Nanobody mutations against peptide deformylase

The nanobody covers a patch of peptide deformylase made up of an exposed strand, a neighbouring loop rich in polar side chains, and nearby helical turns. All structures and binding outcomes here come from computation, not measurement.

Target sequence: MSILEILYYPDKRLRTIADPVVAVSDDTNQIINDMFDTMYFKKGIGLAATQVNIHQQIIVIDLYKKNKQRLVFINPSITKKTGIISIPESCLSIPQIYEIVPRSEKITIQSLDQYGNKFEMEANNLLAICIQHEVDHLFGKLFIDHLSPLKIKKIHKKIKKLSKTFKKNQFPL

Starting nanobody: QVQLQESGGGLVQAGGSLRLSCAVSGITVSDNVFYWYRQAPGKQRELVAIITGDDSKGYADSAKGRFTISRDNTKNTVYLQMDNLKPEDTAVYYCNANHRNAYYWGQGTQVTVSS

Folding the sequences together gives this model.
Amino acid sequence: MSILEILYYPDKRLRTIADPVVAVSDDTNQIINDMFDTMYFKKGIGLAATQVNIHQQIIVIDLYKKNKQRLVFINPSITKKTGIISIPESCLSIPQIYEIVPRSEKITIQSLDQYGNKFEMEANNLLAICIQHEVDHLFGKLFIDHLSPLKIKKIHKKIKKLSKTFKKNQFPL
Amino acid sequence: QVQLQESGGGLVQAGGSLRLSCAVSGITVSDNVFYWYRQAPGKQRELVAIITGDDSKGYADSAKGRFTISRDNTKNTVYLQMDNLKPEDTAVYYCNANHRNAYYWGQGTQVTVSS
Repeated sequence: MSILEILYYPDKRLRTIADPVVAVSDDTNQIINDMFDTMYFKKGIGLAATQVNIHQQIIVIDLYKKNKQRLVFINPSITKKTGIISIPESCLSIPQIYEIVPRSEKITIQSLDQYGNKFEMEANNLLAICIQHEVDHLFGKLFIDHLSPLKIKKIHKKIKKLSKTFKKNQFPL
Repeated sequence: QVQLQESGGGLVQAGGSLRLSCAVSGITVSDNVFYWYRQAPGKQRELVAIITGDDSKGYADSAKGRFTISRDNTKNTVYLQMDNLKPEDTAVYYCNANHRNAYYWGQGTQVTVSS
């Protein structure tokens, strides 16, 4: 039951490429639980270990208030992508920035569960978007990386203003 | 209180089929993630299948292509259809739910596949 520190853009550690988990252990499960606690505290629906400065390939997801979809993906690999869907995305590491990003509508993902068991899943729509978003984090990619240079300039300006607000003890998310 | 009750196990010859049921009370199958796990004697419990609230489905390699997870929202029941059963599928099968940061387990149902 620990709240981990979230890294905020443009922190360079968000660009670190995560290492595969060699063996799922009690330490791995402690990280998973801390990531869920952090995600819930910050009111997110997904979190990648990179965002909490843990450079292991671990993702946790729990969609929306009604969703009791506590999902764990370890060493995830997206093996198939079909369709195109665009909705506004946000990120716990880039607070108050909302941008439309194109994603694959349907994906096939291979992963380990929290016990180290291999599985393959077909995910659609919001779950597919969330998985792609979180997998990008493990490889040092952020959702804003797909935006035009003009939009990036506007976002950097917003981030500067938000950084000053955080120094005034404003609730970040 | 959340309760999971498995049924549908039994003795079947290799190549046969069984359908396991997990009757759910206290939570709705449409709003929660459900798992099937199995445990053979002397082995660790292993994942078989997963179904999400938005009907995404995942399978372990050992189950892919032979087993199908599904649910019936009107009966509040989760199913595991097991086809082309093999002796190595012999195990106690458990239904498992993920609800509000807790996992709930059924008591299990024995599946025995004879050669």

Residues are numbered sequentially along each chain, not by an antibody scheme. Each step mutates the incumbent, the best design so far, and is compared with it.

Step 1. Problem: The binder's Asn98, in CDR3, rests against target Arg70. What would you expect from N98L? Solution: Expect much weaker predicted binding. Leucine still meets Arg70, and binder Arg100 gains a backbone hydrogen bond with target Asn67, but framework Leu47 loses target Asn117. These shifts do not clearly explain so large a drop. The starting design stays.

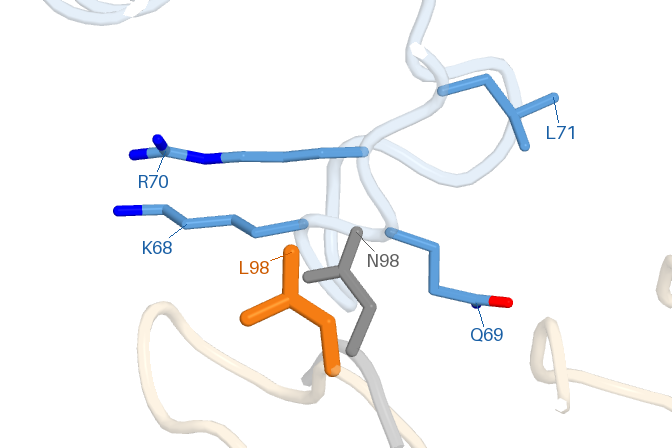
N98L near target Lys68, Gln69, Arg70 and Leu71, with the old side chain gray, the new one orange and target residues blue. Throughout, dashed lines are the polar contacts of just the one model drawn; the text counts only contacts that most of the models share.

Step 2. Problem: Binder Asp54, in CDR2, grazes target Gln69, Asn124 and Leu127. Does D54N lose or gain affinity? Solution: Neither, by prediction, so the incumbent stays. Asparagine only brushes target Tyr64, Gln69 and Leu127. It keeps aspartate's size and polarity, which suggests that the charge itself matters little.

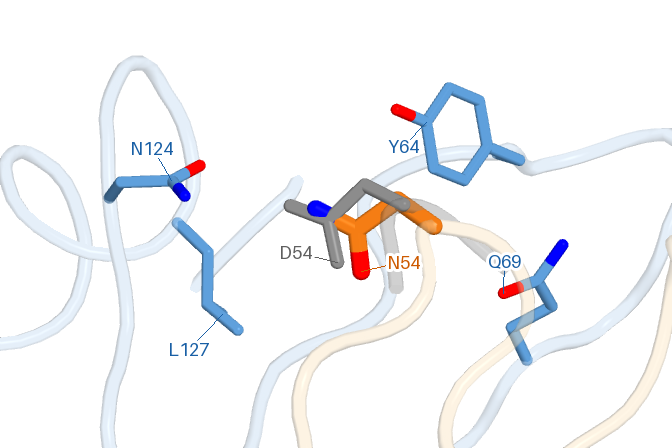
D54N with target Tyr64, Gln69, Asn124 and Leu127.

Step 3. Problem: Binder Gly53, in CDR2, hardly reaches target Gln69. If the incumbent acquires G53P, which way does binding move? Solution: Upward, in the model, and G53P is carried forward. Proline lies against target Tyr64. In CDR1, Asp31 gains a backbone hydrogen bond to target Asn67, while Asn32 touches and hydrogen-bonds to target Gln69. A nonpolar surface beside the aromatic ring probably helps seat both binder loops.

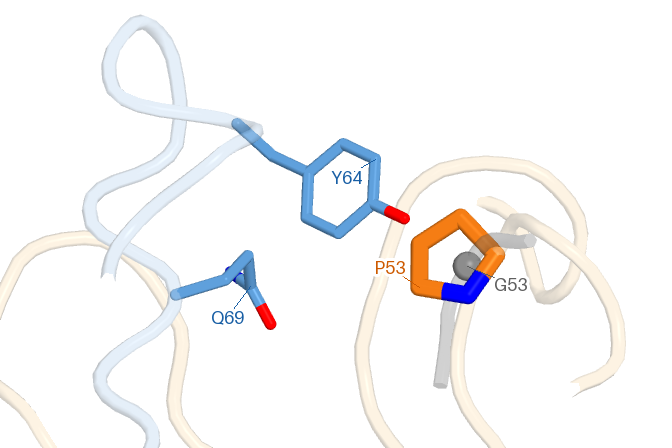
G53P with target Tyr64 and Gln69.

Step 4. Problem: Binder Asn98 now makes a backbone hydrogen bond to target Gln69. Is binding gained or reduced with N98Y? Solution: Neither; predicted binding is about level, and the incumbent stays. Tyrosine keeps that bond, touches target Lys68 and Arg70, and hydrogen-bonds to Arg70. Binder Asn101 loses its own bond to Arg70, so the changes may cancel.

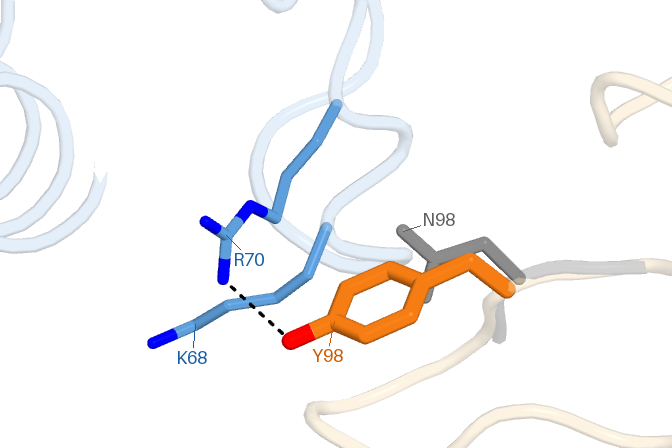
N98Y with target Lys68 and Arg70.

Step 5. Problem: Binder Val33, in CDR1, sits against target Gln69 and Leu71, with a backbone hydrogen bond to Gln69. What would you expect from V33I? Solution: Expect stronger predicted binding; V33I joins G53P in the incumbent. Isoleucine keeps the same partners, although binder Asn101 loses its hydrogen bond to target Arg70. The extra methylene plausibly fills the space beside Leu71 more snugly.

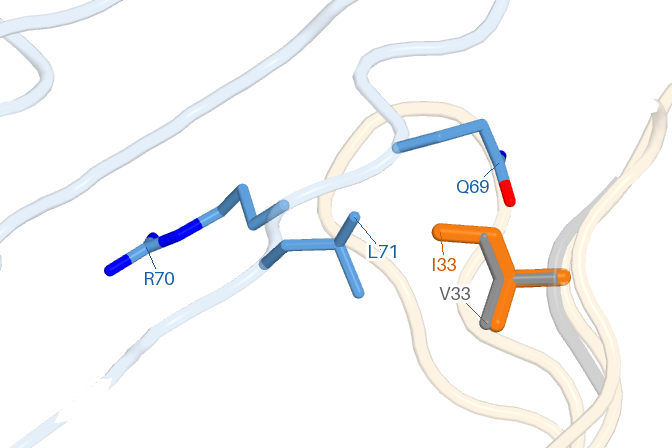
V33I with target Gln69, Arg70 and Leu71.

Step 6. Problem: Binder Ile33 holds target Gln69 and Leu71, and binder Pro53 meets target Tyr64. Does combining I33T and P53S lose or gain affinity? Solution: It loses a great deal of predicted affinity and is discarded. Threonine scarcely reaches Gln69 and Leu71 and lacks the backbone bond, while serine still meets Tyr64 and hydrogen-bonds to Gln69. In CDR3, Asn98 loses its bond to target Gln69 and Arg100 leaves target Asn67. Smaller, polar side chains may loosen this region, but neither mutation can be blamed alone.

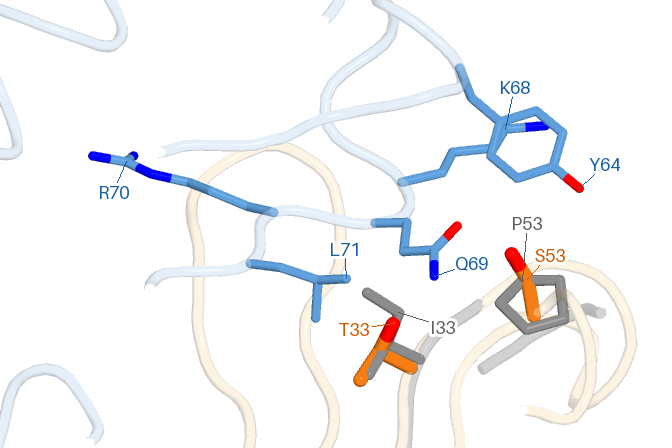
I33T and P53S with target Tyr64, Lys68, Gln69, Arg70 and Leu71.

Step 7. Problem: Binder Ser56, in CDR2, skims target Glu122, Ala123, Asn124 and Leu127. Which way does S56F move binding? Solution: Sharply downward, by computation, so serine stays. Phenylalanine presses on Ala123, Asn124 and Leu127, and binder Thr52 and Asp54 reach target Tyr64. However, binder Arg100 and Asn101 lose target Asn67 and Lys68. The added bulk may tilt the nanobody at the expense of CDR3.

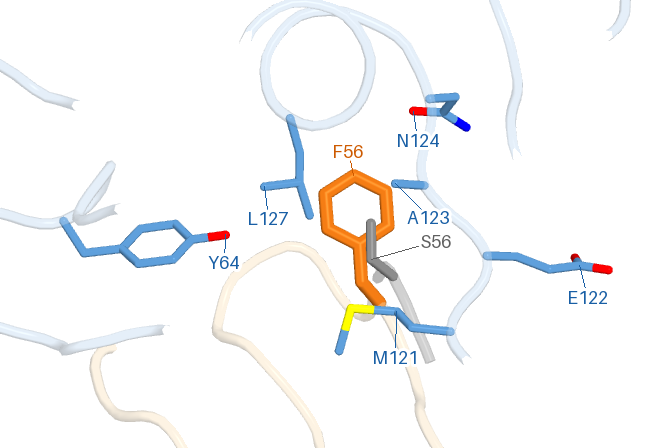
S56F with target Tyr64, Glu122, Ala123, Asn124 and Leu127.

Step 8. Problem: In this incumbent, binder Asp54 hydrogen-bonds to target Tyr64. Is binding gained or reduced with D54L? Solution: Predicted binding is greatly reduced, and aspartate stays. Leucine touches Tyr64 without the hydrogen bond, and binder Ser56 meets target Met121. Since asparagine is tolerated in step 2, this position seems to suit a small polar group.

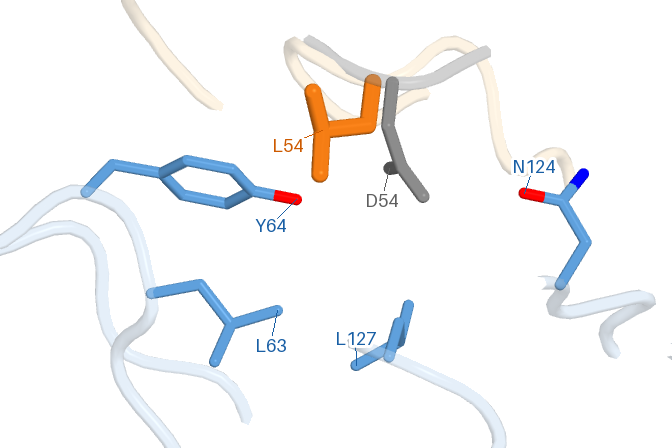
D54L with target Leu63, Tyr64, Asn124 and Leu127.

Step 9. Problem: Binder Pro53 leans on target Tyr64. What would you expect from P53I? Solution: Expect roughly unchanged binding in the model, so proline stays. Isoleucine contacts Tyr64 and Gln69, while binder Thr52 reaches target Leu71 and Met121, and binder Asp54 reaches target Leu127. The tie suggests that nonpolar contact matters more here than proline's rigid ring.

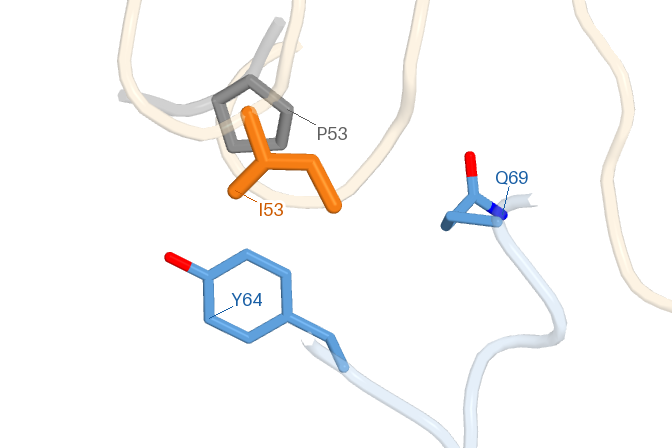
P53I with target Tyr64 and Gln69.

Step 10. Problem: Binder Asp31, in CDR1, makes a backbone hydrogen bond to target Asn67. Does D31V lose or gain affinity? Solution: Neither gain nor loss is predicted, and the incumbent stands. Valine keeps the bond, and binder Thr52 and Ser56 meet target Leu71 and Met121, respectively. A bond made through the main chain probably needs no particular side chain.

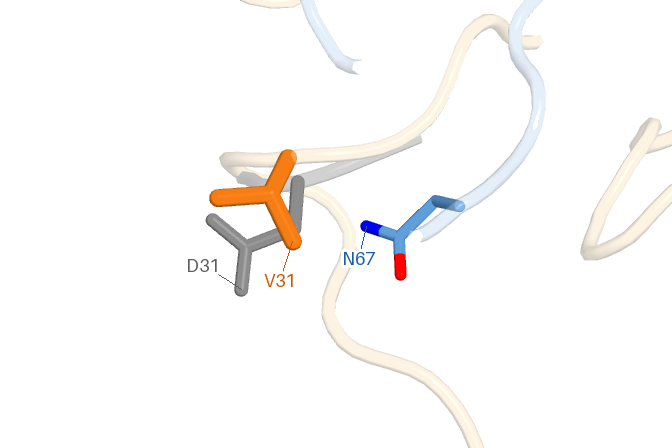
D31V with target Asn67.

Step 11. Problem: Binder Asn98 bonds through the backbone to target Gln69. If the incumbent acquires N98A, which way does binding move? Solution: Predicted binding stays about flat, and asparagine remains. Alanine preserves the bond, though binder Asn101 loses contact with target Lys68. With both alanine and tyrosine tolerated, size alone cannot explain leucine's result in step 1, which also has a different background.

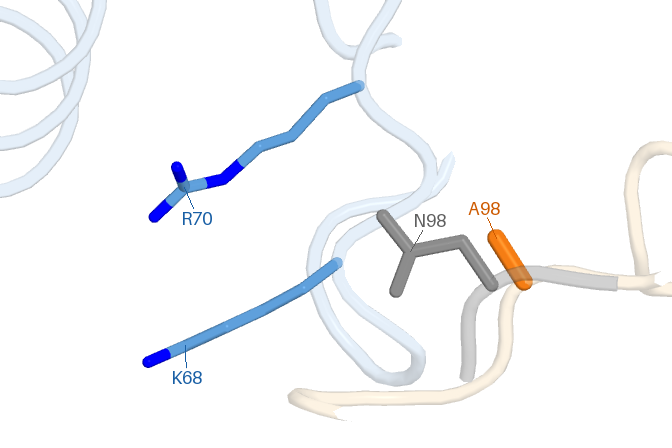
N98A with target Lys68 and Arg70.

Step 12. Problem: Binder Asp54 hydrogen-bonds to target Tyr64, and binder Tyr59, in CDR2, pairs backbones with target Glu120. Is binding gained or reduced with D54W plus Y59R? Solution: Greatly reduced, by prediction, so neither is kept. Arginine retains the pairing, while tryptophan trades the Tyr64 bond for contact with target Leu63, Lys65 and Gln69. Despite gains at binder Ser56 and Asn101, binder Asp31, Pro53 and Lys64 lose contacts with target Asn67, Tyr64 and Glu120, respectively. Tryptophan may displace the loops, but its effect cannot be separated from arginine's.

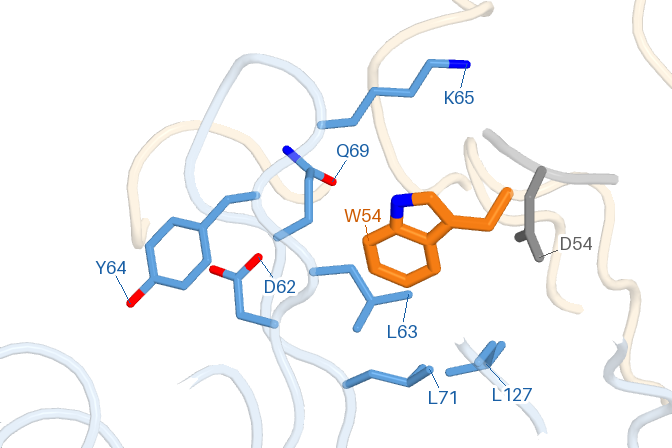
D54W with target Leu63, Tyr64, Lys65 and Gln69.

Step 13. Problem: Binder Gly58, in CDR2, lightly brushes target Glu120 and Met121, next to binder Tyr59 and its backbone bond with Glu120. What would you expect from G58V with Y59W? Solution: Expect far weaker predicted binding; the incumbent stays. The variant cannot be placed reliably on the target, so its contacts are unknown. Extra bulk might disturb the pairing along the target's strand, through either mutation or both.

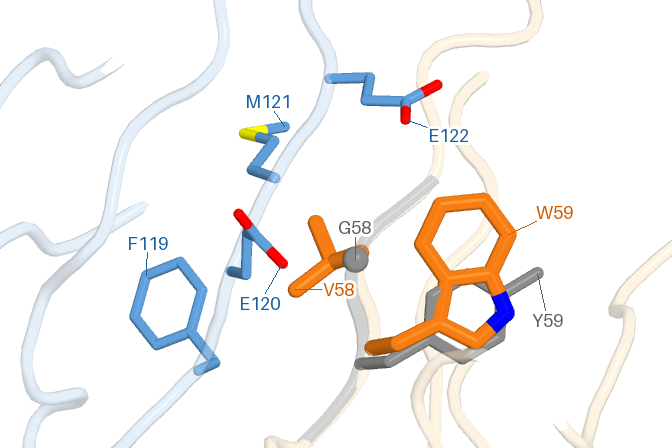
G58V and Y59W with target Phe119, Glu120, Met121 and Glu122.

Step 14. Problem: Binder Ser56 lies loosely beside target Glu122 to Asn124 and Leu127, and binder Asn98 has its backbone bond to target Gln69. Does S56F with N98L lose or gain affinity? Solution: It loses heavily in predicted affinity and is set aside. No dependable binding arrangement emerges, so there are no contacts to interpret. The result agrees with steps 1 and 7, where each mutation fares poorly alone.

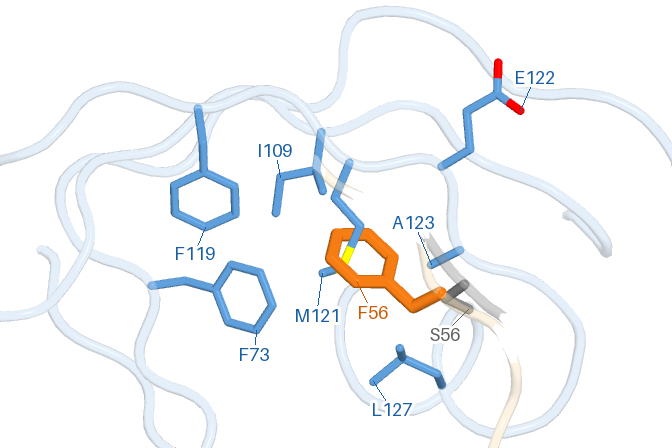
S56F, laid onto the incumbent's pose, with target Met121, Glu122, Ala123 and Leu127.

Step 15. Problem: Binder Ile33 nestles against target Gln69 and Leu71 and makes a backbone bond to Gln69. Which way does I33Y move binding? Solution: Steeply downward, in the model, so isoleucine stays. Tyrosine keeps those contacts and adds target Tyr64 and Arg70. Touching more residues need not mean fitting better, and the ring is probably too large for a space that suits isoleucine.

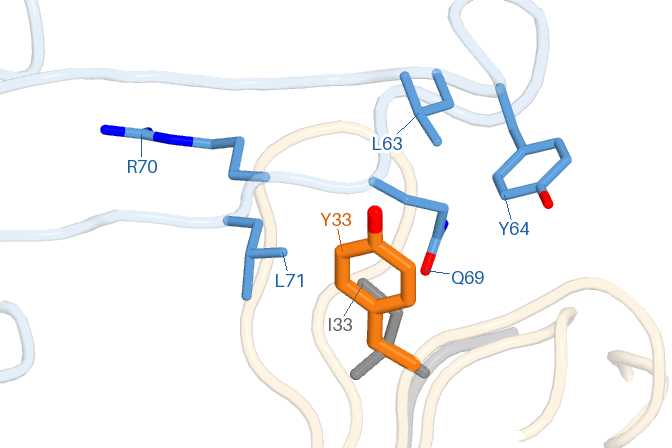
I33Y with target Tyr64, Gln69, Arg70 and Leu71.

Step 16. Problem: Binder Phe34, in CDR1, has no lasting contact with the target, and binder Ile50, in CDR2, touches target Met121. Is binding gained or reduced with F34M plus I50L? Solution: Predicted binding is gained, and both mutations enter the incumbent. Methionine likewise makes no steady target contact, and leucine still touches Met121, so the contacts do not explain the gain. A better fit against Met121 or altered packing within the nanobody is possible, and neither mutation earns separate credit.

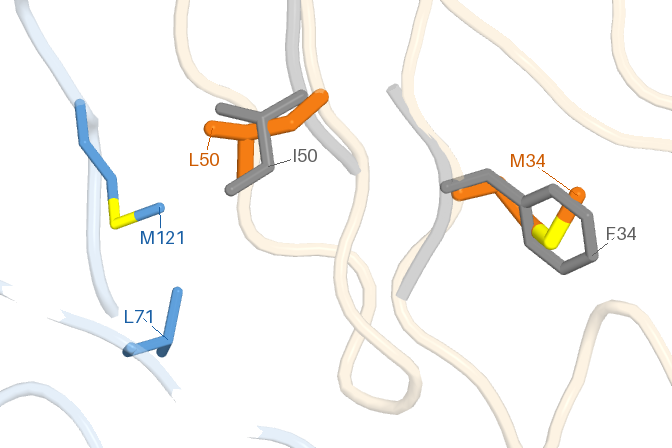
F34M and I50L with target Leu71 and Met121.

Step 17. Problem: Binder Asp31 still has its backbone hydrogen bond to target Asn67. What would you expect from D31F? Solution: Expect about the same predicted binding, leaving the incumbent in place. Phenylalanine keeps the bond and adds no contact. As with valine, the side chain appears to contribute little.

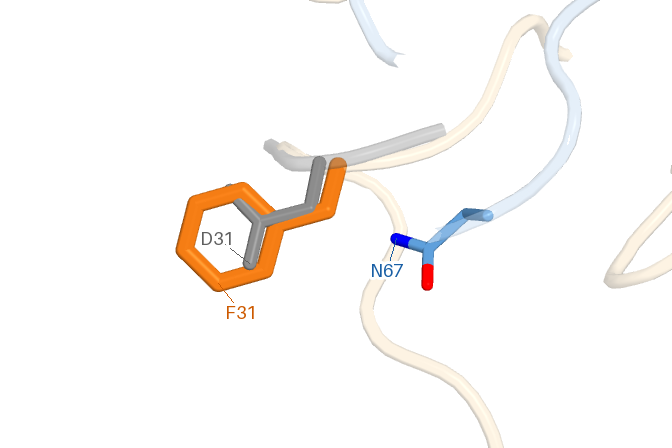
D31F with target Asn67.

Step 18. Problem: Binder Ser56 makes only glancing contact with target Glu122, Ala123, Asn124 and Leu127. Does S56E lose or gain affinity? Solution: It loses much predicted affinity, and serine stays. Glutamate lies against Glu122, Ala123 and Leu127, while binder Asp54 touches and hydrogen-bonds to target Tyr64. Repulsion from Glu122 may contribute, but uncharged phenylalanine also fares badly, so limited room is the likelier common cause.

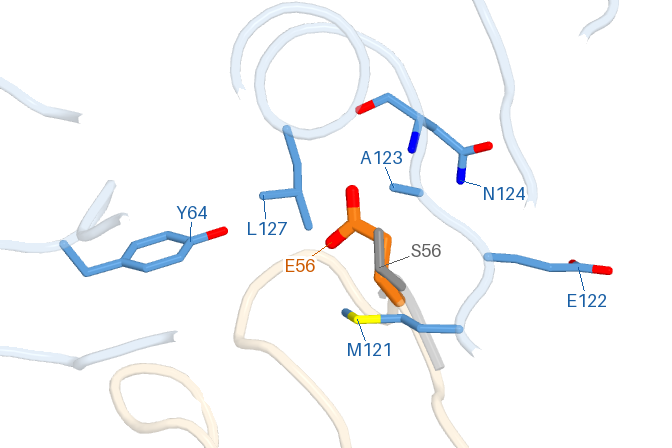
S56E with target Tyr64, Glu122, Ala123, Asn124 and Leu127.

The best design overall comes from step 16 and carries V33I, F34M, I50L and G53P. Its predicted binding is far better than that of the starting design, and its interface is modelled with confidence.

Final nanobody: QVQLQESGGGLVQAGGSLRLSCAVSGITVSDNIMYWYRQAPGKQRELVALITPDDSKGYADSAKGRFTISRDNTKNTVYLQMDNLKPEDTAVYYCNANHRNAYYWGQGTQVTVSS

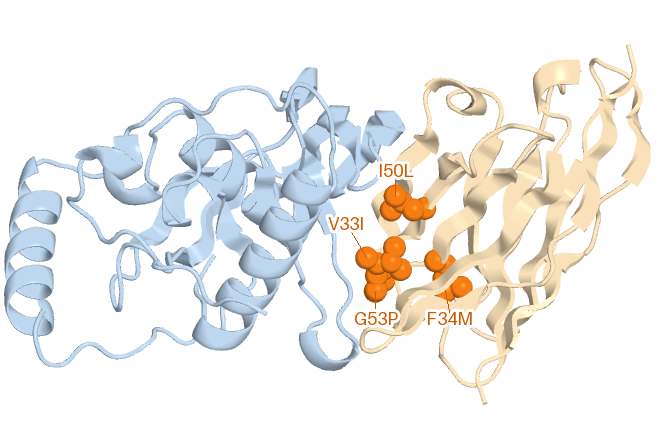
The final complex, with the target pale blue, the binder pale orange and side chains that differ from the start as orange spheres.

The predictions favor a binder that holds both the target's strand and its loop. Along the strand, binder Lys57 and Tyr59 pair backbones with target Glu122 and Glu120. Nonpolar binder Leu50 covers target Met121, and Leu47 meets target Asn117 and Phe119. Binder Asp61 and Lys64 form salt bridges with target Lys118 and Glu120. At the loop, binder Asn32, Ile33 and Asn98 hydrogen-bond to target Gln69, binder Asp31, His99 and Arg100 engage target Asn67, and binder Asn101 meets target Lys68.

On the binder, the predictions favor a medium aliphatic side chain at 33, best of all isoleucine, and proline or isoleucine at 53 against target Tyr64. They also favor a small polar residue at 54, serine at 56, and Met34 together with Leu50. Position 31 accepts varied side chains, and 98 accepts asparagine, alanine or tyrosine. They disfavor tyrosine at 33, leucine at 54 or 98, larger residues at 56, and the pairs I33T with P53S, D54W with Y59R, and G58V with Y59W.